# Designing an antibody against carboxymuconolactone decarboxylase

Target, carboxymuconolactone decarboxylase: MKSTLNTFQTEAPDVAKAFDNLVEALKSTTGLDAKTKQLIYISMKASTGDSTSVFFHVKMAKKLGATREEIKDTILITLTVCGLKGVSSCLQTALDAYDND

Starting antibody Fv, numbered sequentially along each chain: VH: QVQLPESGPRLVKPSETLSLTCSVSGESISSSKYSWTWIRQHPGKGLEWIGNIDYSGSTDYSPSLKTRLTISIDTSKNQFYLRLNSATAADTAVYYCARAKLIKLDKRSNTYLIDVWGQGTTVTVSS VL: DIVMTQSPLSLPVTPGEPASISCRSSQSLRAFEFINLLDWYLQKPGQSPQLLIYLAELRASGVPDRFSGSGSGTYFTLKISRVEAEDVGVYYCMQTQQDPPTFGQGTKVEIK

The two are predicted to dock like this:
Amino acid sequence: MKSTLNTFQTEAPDVAKAFDNLVEALKSTTGLDAKTKQLIYISMKASTGDSTSVFFHVKMAKKLGATREEIKDTILITLTVCGLKGVSSCLQTALDAYDND
Amino acid sequence: QVQLPESGPRLVKPSETLSLTCSVSGESISSSKYSWTWIRQHPGKGLEWIGNIDYSGSTDYSPSLKTRLTISIDTSKNQFYLRLNSATAADTAVYYCARAKLIKLDKRSNTYLIDVWGQGTTVTVSS
Amino acid sequence: DIVMTQSPLSLPVTPGEPASISCRSSQSLRAFEFINLLDWYLQKPGQSPQLLIYLAELRASGVPDRFSGSGSGTYFTLKISRVEAEDVGVYYCMQTQQDPPTFGQGTKVEIK
Repeated sequence: MKSTLNTFQTEAPDVAKAFDNLVEALKSTTGLDAKTKQLIYISMKASTGDSTSVFFHVKMAKKLGATREEIKDTILITLTVCGLKGVSSCLQTALDAYDND
Repeated sequence: QVQLPESGPRLVKPSETLSLTCSVSGESISSSKYSWTWIRQHPGKGLEWIGNIDYSGSTDYSPSLKTRLTISIDTSKNQFYLRLNSATAADTAVYYCARAKLIKLDKRSNTYLIDVWGQGTTVTVSS
Repeated sequence: DIVMTQSPLSLPVTPGEPASISCRSSQSLRAFEFINLLDWYLQKPGQSPQLLIYLAELRASGVPDRFSGSGSGTYFTLKISRVEAEDVGVYYCMQTQQDPPTFGQGTKVEIK
């Protein structure tokens, strides 16, 4: 199995389906535009050091019109939340994801 | 830019070995960013993943072909190869080589994005 | 193996009108909260397949904005907002969630 979520999906399929529904509901809320949601999400994932999620979501944010400077600021603001963790884990990854197709 | 021409015999007799070469140009086959993939397309049917290999020689094979299948790499020639032993009529297909970009999922696993395909070569297995 | 089932298998279209293709997987393709390992390919007549959409939603380089992907879990959709004559060919979904990667049967899009 390539994904760590596969065990969750096979061992708790009803809970996994409920989580899928939660994710779709969050994608459809309208209080924030899609670009803003991506930038906020990138910042939250960077704060936990989740560089893989940051990589993918930077590409999604770029598709939605986010600029390189917006991506950089999104990572930098985590300094006030988690110290160097977000920057050391995710800044290079974020800029590489933005710069490379 | 990157090109992946396939070459090898177009006609293979049953029970013989199907052998193909993919010559990679425009990119080094030694890059750790990529793995190199064989995919086939059966007549009037869909696509089937065969297997892949990275520059270190590490391979993954389709379970249905694994016992007959060897994929190898020669980094000095910028080529990788397919050998499928004991060919049958069911192996008649268009064979593609392809580049797969590796995306790390966690410390122990990757996934693939197949972003460049060769032009394909038809192999017929027939008496 | 994860079985990928496409619908419809044949899709006659009129240029200028929208088209929609679905792909269903026998197991979830979710790898992260918002990320699903589902790709779409187009094989135009006489050509090799080419990457169209990756991670269910992202357009590959050079793919026009009229193509969009959506879906999650086990159900995914490729949409063409206004079909053009160059969009004919066979569309395939592919999963990379579990080895071996597997493809749908293909959807042949052709002009009426």

All structures and binding effects here are computed predictions, not measurements.

## CDR-L1 and CDR-H3

Problem (trial 1). Light-chain R30K: keep or toss, binding-wise?

Solution. Toss; predicted binding worsens sharply. Arg30 forms a salt bridge with target Asp20, packs against Leu5 and Val23, and makes a backbone hydrogen bond with Gln9. Lysine keeps the charge, yet no reliable pose emerges, so charge alone seems insufficient in these surroundings.

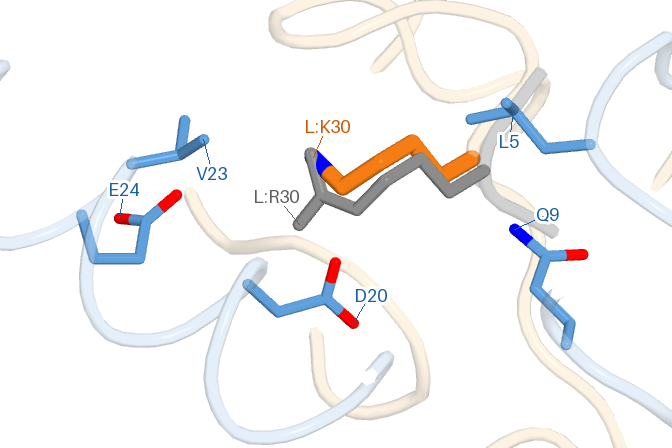
Light-chain R30K near target Leu5, Gln9, Asp20 and Val23, with the old side chain gray, the new one orange and target residues blue. Throughout, dashed lines are the polar contacts of just the one model drawn; only those that persist from model to model count as bonds in the text.

Problem (trial 2). With heavy-chain L105F and light-chain R30K/I35A/E57L, would the complex be more or less stable?

Solution. Much less stable, by prediction, and the pose is uncertain. In the current lead, Leu105 touches target Lys2, Ile35 packs against Phe56, His57 and Met60, and Glu57 pairs with Lys27. R30K alone was already damaging, so the other replacements cannot be judged.

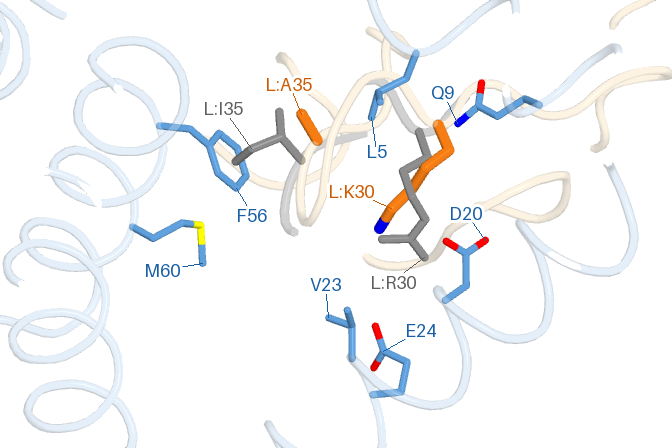
Light-chain R30K/I35A near target Asp20, Phe56 and Met60.

Problem (trial 3). Relative to the current lead, is heavy-chain I103L a tighter or looser binder?

Solution. Predicted tighter, and it is carried forward. Both residues pack against target Phe56, but heavy-chain Lys104 now reaches Thr52 and Phe55, and Thr111 reaches Phe56. Moving the side-chain branch may let the loop settle better, despite losses at target Lys2, Leu5 and Gln9.

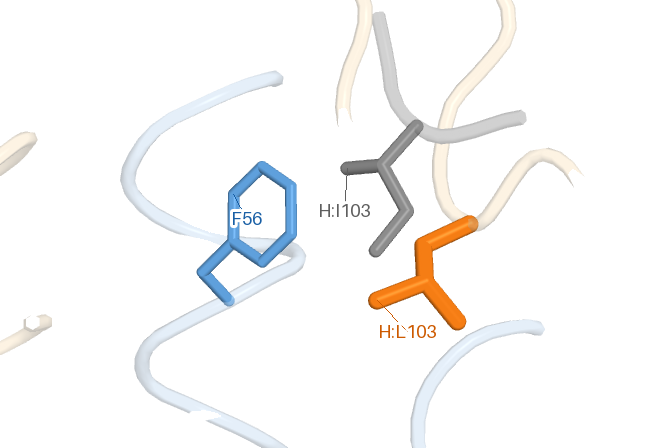
Heavy-chain I103L beside target Phe56.

Problem (trial 4). Is it true that light-chain F32K/Q97R would leave binding unaffected?

Solution. Yes, essentially, in the model; the current lead stays. Position 32 gives up packing on target Thr52, Phe56 and His57 for a salt bridge with Asp50 and a hydrogen bond to Ser53. Arg97 loses glutamine's hydrogen bonds to target Ser3 but still bonds to Asn6 and Gln9. Gains and losses may cancel.

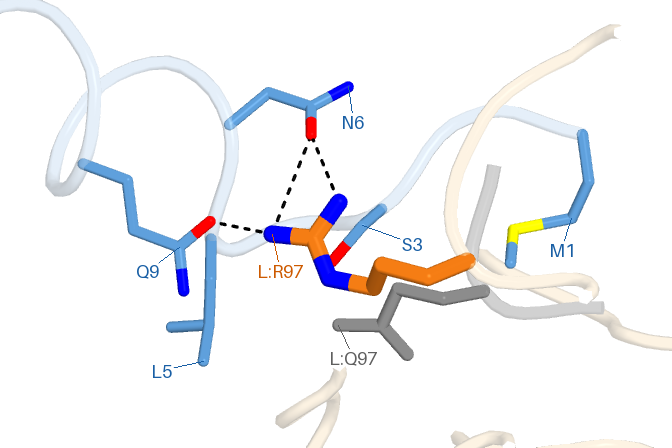
Light-chain Q97R near target Ser3, Asn6 and Gln9.

## The loops facing the target's helices

Problem (trial 5). What do heavy-chain S109D and light-chain F34M/L58V/D99S do to affinity?

Solution. They greatly lower predicted affinity, leaving no trustworthy pose. Ser109 and Asp99 only graze the target, whereas Phe34 lies against its Val23, Lys27, Gln38, Tyr41 and His57, and Leu58 against Lys59, Met60 and Lys63. Disturbing that packing is the likelier cause, though no replacement is isolated.

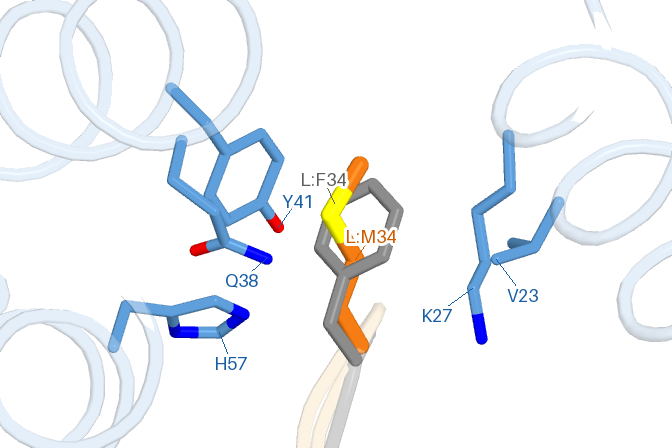
Light-chain F34M among target Val23, Lys27, Gln38, Tyr41 and His57.

Problem (trial 6). Heavy-chain L113W with light-chain E57Q: keep or toss?

Solution. Keep both; predicted binding improves. Leu113 had no lasting contact, but the larger tryptophan reaches target Phe55. Position 57 trades a salt bridge with target Lys63 for packing on Met60. The pose shifts, taking heavy-chain Leu103 from Phe56 to Thr52 and Phe55, and giving Lys104 a backbone hydrogen bond with Thr52. Better nonpolar coverage may explain the pair's gain.

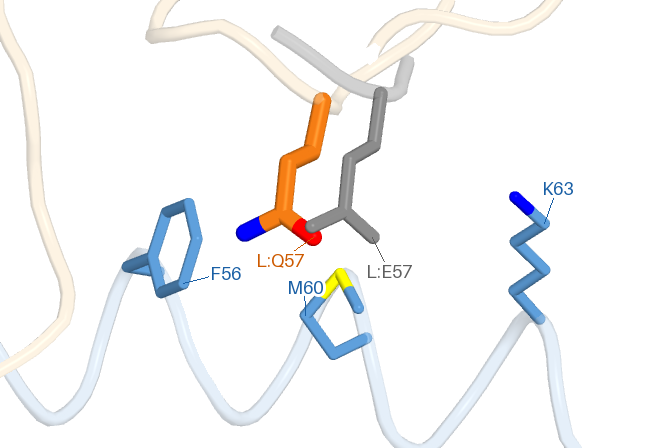
Light-chain E57Q near target Phe56, Met60 and Lys63.

Problem (trial 7). Would heavy-chain L103V/W113V and light-chain R30K/A31I make the complex more or less stable?

Solution. Far less stable, as modelled, with no dependable pose. Both valines shorten side chains that cover target Phe55. Arg30 had paired with target Asp20, and Ala31 had a backbone hydrogen bond with Thr4. Lost reach is plausible, but R30K confounds the comparison.

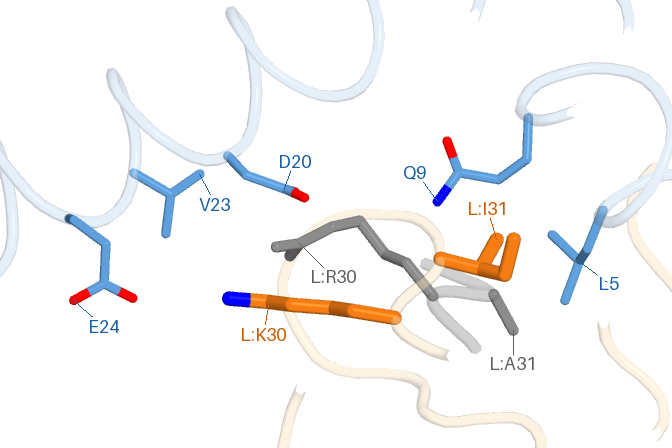
Light-chain R30K/A31I near target Leu5, Gln9 and Asp20.

## Around the target's N-terminal region

Problem (trial 8). Is light-chain S28D a tighter or looser binder than the current lead?

Solution. Predicted looser, so it is dropped. Aspartate touches target Gln9 as serine did, but brings a negative charge close to Asp20. Repulsion probably accounts for the loss.

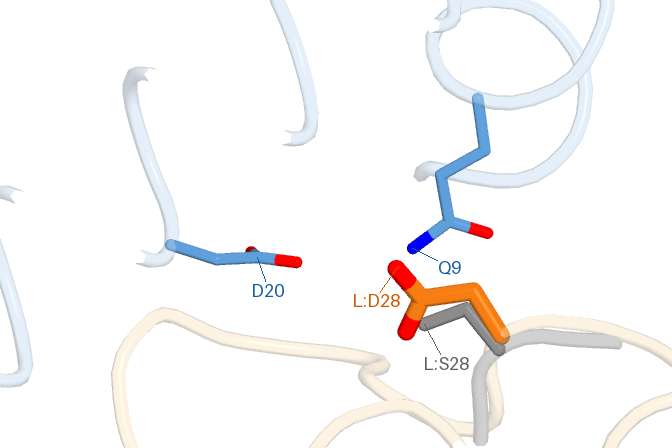
Light-chain S28D near target Gln9 and Asp20.

Problem (trial 9). Is it true that heavy-chain N110F with light-chain R30K/A31L/F32K would leave binding unaffected?

Solution. No, predicted binding rises, and all four enter the current lead. Lys30 retains the salt bridge with target Asp20, adds packing on Leu5, and switches its backbone hydrogen bond from Gln9 to Ser3. Leu31 replaces alanine's backbone bond to Thr4 with packing on Lys2 and Ser3. Lys32 keeps phenylalanine's packing on Asp50 and Thr52 while adding a salt bridge with Asp50. Position 110 still only brushes Lys2. No single replacement earns the credit, but the effect of R30K evidently depends on its surroundings.

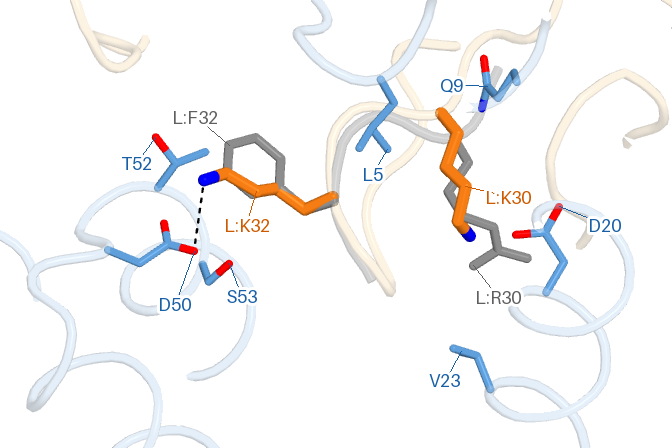
Light-chain R30K/F32K near target Leu5, Asp20, Asp50 and Thr52.

Problem (trial 10). What does heavy-chain F110L do to affinity?

Solution. Nothing meaningful is predicted, so Phe110 stays. Leucine gains a backbone hydrogen bond with target Lys2, while light-chain Asp99 loses its salt bridge to that residue. The aromatic ring appears dispensable at this peripheral position.

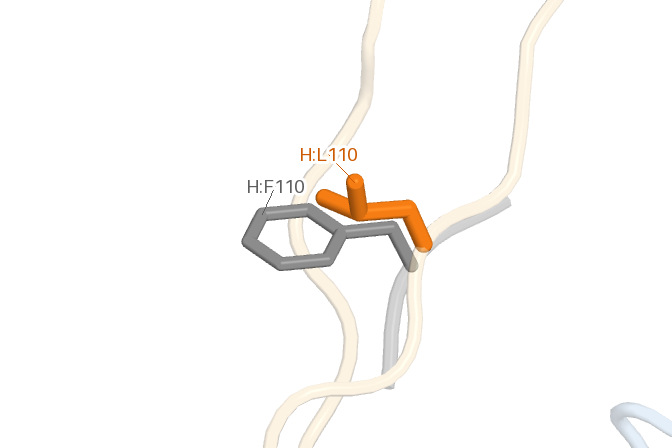
Heavy-chain F110L, with no target residue close enough to be drawn.

Problem (trial 11). Heavy-chain F110K with light-chain K30R/L31D/Q57E: keep or toss?

Solution. Toss; computed binding worsens. Arg30 still pairs with target Asp20, Glu57 gains a salt bridge with Lys27 but leaves Phe56, and position 110 remains marginal. Asp31 swaps leucine's packing on Lys2 and Ser3 for a hydrogen bond to Ser3. Heavy-chain Leu105 and light-chain Leu37 also leave Lys2, so lost packing may outweigh the new polar contacts.

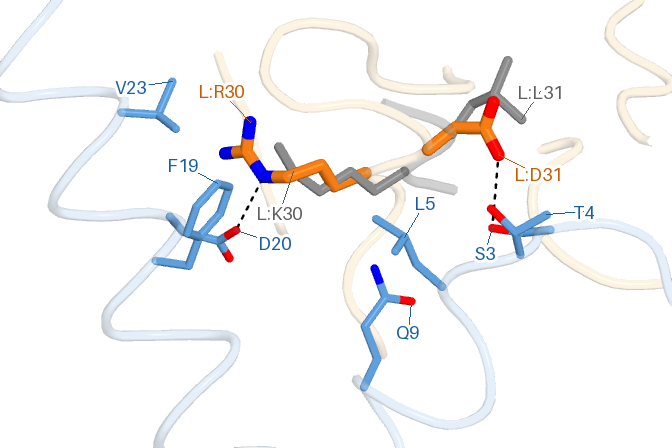
Light-chain K30R/L31D near target Ser3, Gln9, Phe19 and Asp20.

## The central patch and its edges

Problem (trial 12). With light-chain K30R/K32S/E33P/R59Q, would the complex be more or less stable?

Solution. Less stable in the prediction, so they are set aside. Arg30 preserves the pairing with target Asp20, but Ser32 loses the salt bridge to Asp50 and Pro33 loses the one to Lys45. Gln59 removes a positive charge near target Lys63. Either broken bridge could contribute.

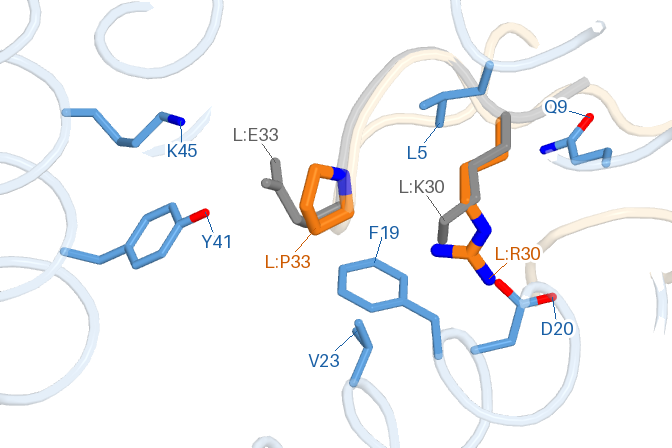
Light-chain K30R/E33P near target Phe19, Asp20 and Lys45.

Problem (trial 13). Against the current lead, is heavy-chain L105R tighter or looser?

Solution. Predicted looser; Leu105 stays. Leucine packs on target Lys2 and Thr52, whereas arginine lies against Thr52, Phe55 and Phe56 in a shifted pose. Heavy-chain Trp113 loses Phe55, and Lys104 loses its backbone bond with Thr52. The long, charged side chain seems to displace useful neighbours.

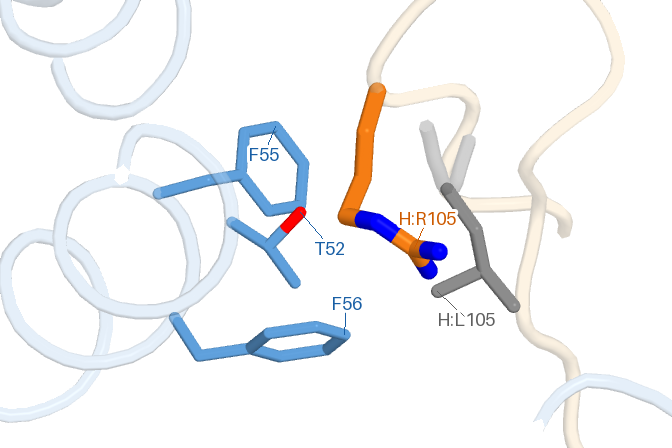
Heavy-chain L105R near target Thr52, Phe55 and Phe56, with the old binder laid onto the new pose.

Problem (trial 14). Is it true that light-chain E33P/R59Q would leave binding unaffected?

Solution. Yes, the prediction hardly moves, and neither is adopted. Pro33 keeps the packing on target Phe19, shedding both glutamate's bridge to Lys45 and its repulsion with Asp50. Gln59 hydrogen-bonds to target Lys63, where arginine faced a like charge. This points to K30R/K32S for the loss in trial 12, plausibly through the missing Asp50 bridge.

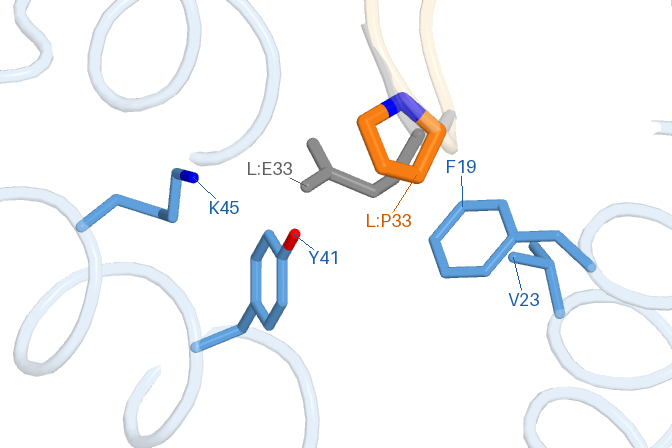
Light-chain E33P near target Phe19, Tyr41 and Lys45.

Problem (trial 15). What does light-chain E33A do to affinity?

Solution. Predicted affinity holds steady, and Glu33 stays. Alanine also touches target Phe19. Glutamate's attraction to Lys45 may be offset by repulsion from Asp50, which would explain why both alanine and proline are tolerated.

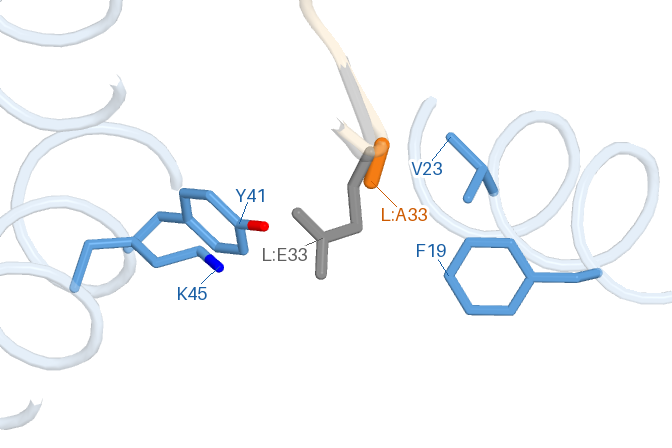
Light-chain E33A near target Phe19, Tyr41 and Lys45.

Problem (trial 16). Heavy-chain Y112F with light-chain K32I/Y54H/S61R: keep or toss?

Solution. Toss; predicted binding falls steeply. Ile32 packs on target Thr52 and Ser53 but cannot pair with Asp50. The other three positions go from glancing contact to none that lasts. Heavy-chain Lys104 and Trp113 also lose target Thr52 and Phe55, so the damage may extend beyond the salt bridge.

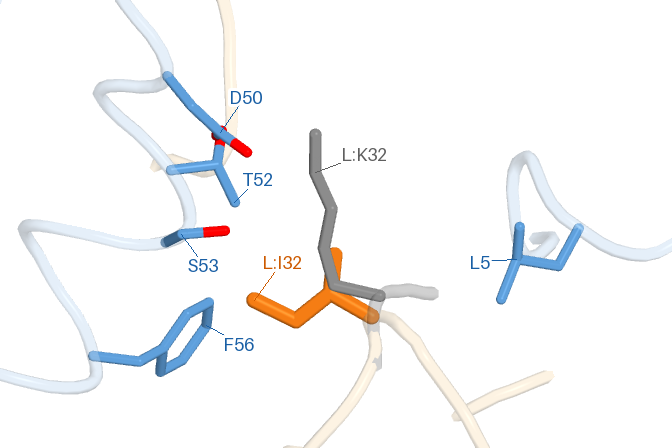
Light-chain K32I near target Asp50, Thr52 and Ser53.

Problem (trial 17). Would light-chain S28W/L58F make the complex more or less stable?

Solution. Much less stable, by computation, so both are discarded. Trp28 replaces serine's hydrogen bond to target Gln9 with broad packing from Leu5 to Asp20. Phe58 keeps Met60 but loses leucine's contacts with Phe56 and Lys59. Heavy-chain Lys104 and Trp113 again lose their partners, suggesting that added bulk unseats the antibody.

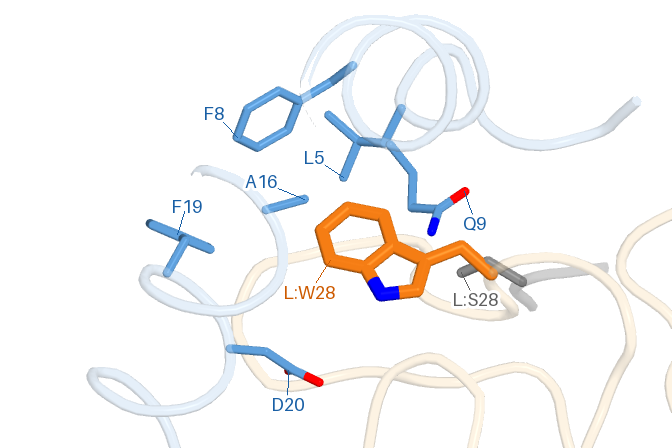
Light-chain S28W near target Leu5, Phe8, Gln9, Ala16 and Asp20.

Problem (trial 18). Is light-chain Q57V tighter or looser than the current lead?

Solution. Neither; predicted affinity is about the same, and Gln57 stays. Valine keeps the contact with target Phe56 and loses Met60, which appears to matter little at this position.

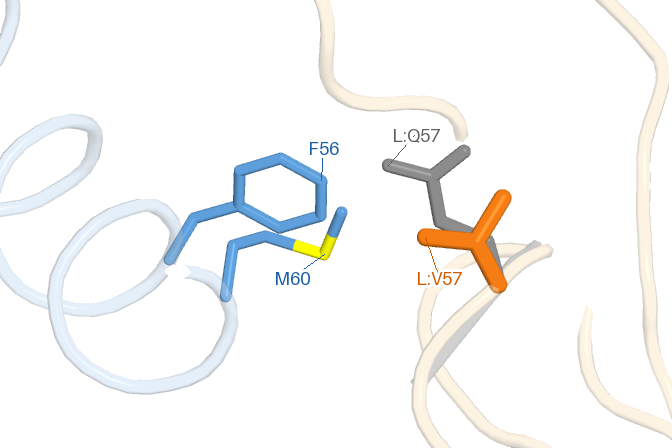
Light-chain Q57V near target Phe56 and Met60.

## The whole interface

The best design comes from trial 9 and carries heavy-chain I103L/N110F/L113W and light-chain R30K/A31L/F32K/E57Q. It is predicted to bind far better than the start, with a confidently modelled interface.

Final sequence: VH: QVQLPESGPRLVKPSETLSLTCSVSGESISSSKYSWTWIRQHPGKGLEWIGNIDYSGSTDYSPSLKTRLTISIDTSKNQFYLRLNSATAADTAVYYCARAKLLKLDKRSFTYWIDVWGQGTTVTVSS VL: DIVMTQSPLSLPVTPGEPASISCRSSQSLKLKEFINLLDWYLQKPGQSPQLLIYLAQLRASGVPDRFSGSGSGTYFTLKISRVEAEDVGVYYCMQTQQDPPTFGQGTKVEIK

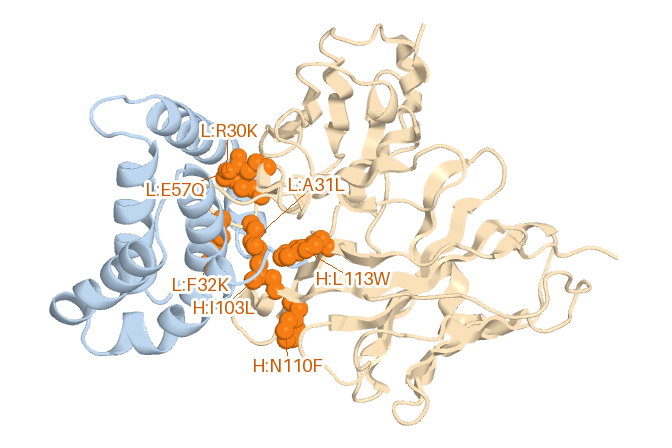
The final complex, with the target pale blue, the binder pale orange and side chains that differ from the start as orange spheres.

The predictions favor nonpolar coverage of target Phe55, Phe56 and Met60. Heavy-chain Leu103 and Trp113 cover Phe55, with the neighbouring Lys104 making a backbone hydrogen bond with Thr52. Light-chain Ile35, Leu55 and Leu58 gather around Phe56, while Phe34 lies against Val23, Lys27, Tyr41 and His57.

They also favor lysines at light-chain 30 and 32, facing target Asp20 and Asp50, together with Leu31 against Lys2 and Ser3. These arrived as a group, and Lys30 alone fared badly in the starting design. Light-chain 28 seems to suit a small, neutral residue, while light-chain 33 and 57 and heavy-chain 110 tolerate some variety.

The models argue against a negative charge near target Asp20, arginine at heavy-chain 105, bulky aromatics at light-chain 28 and 58 together, and combinations that remove the Asp50 salt bridge or pull CDR-H3 off its contacts with Thr52 and Phe55.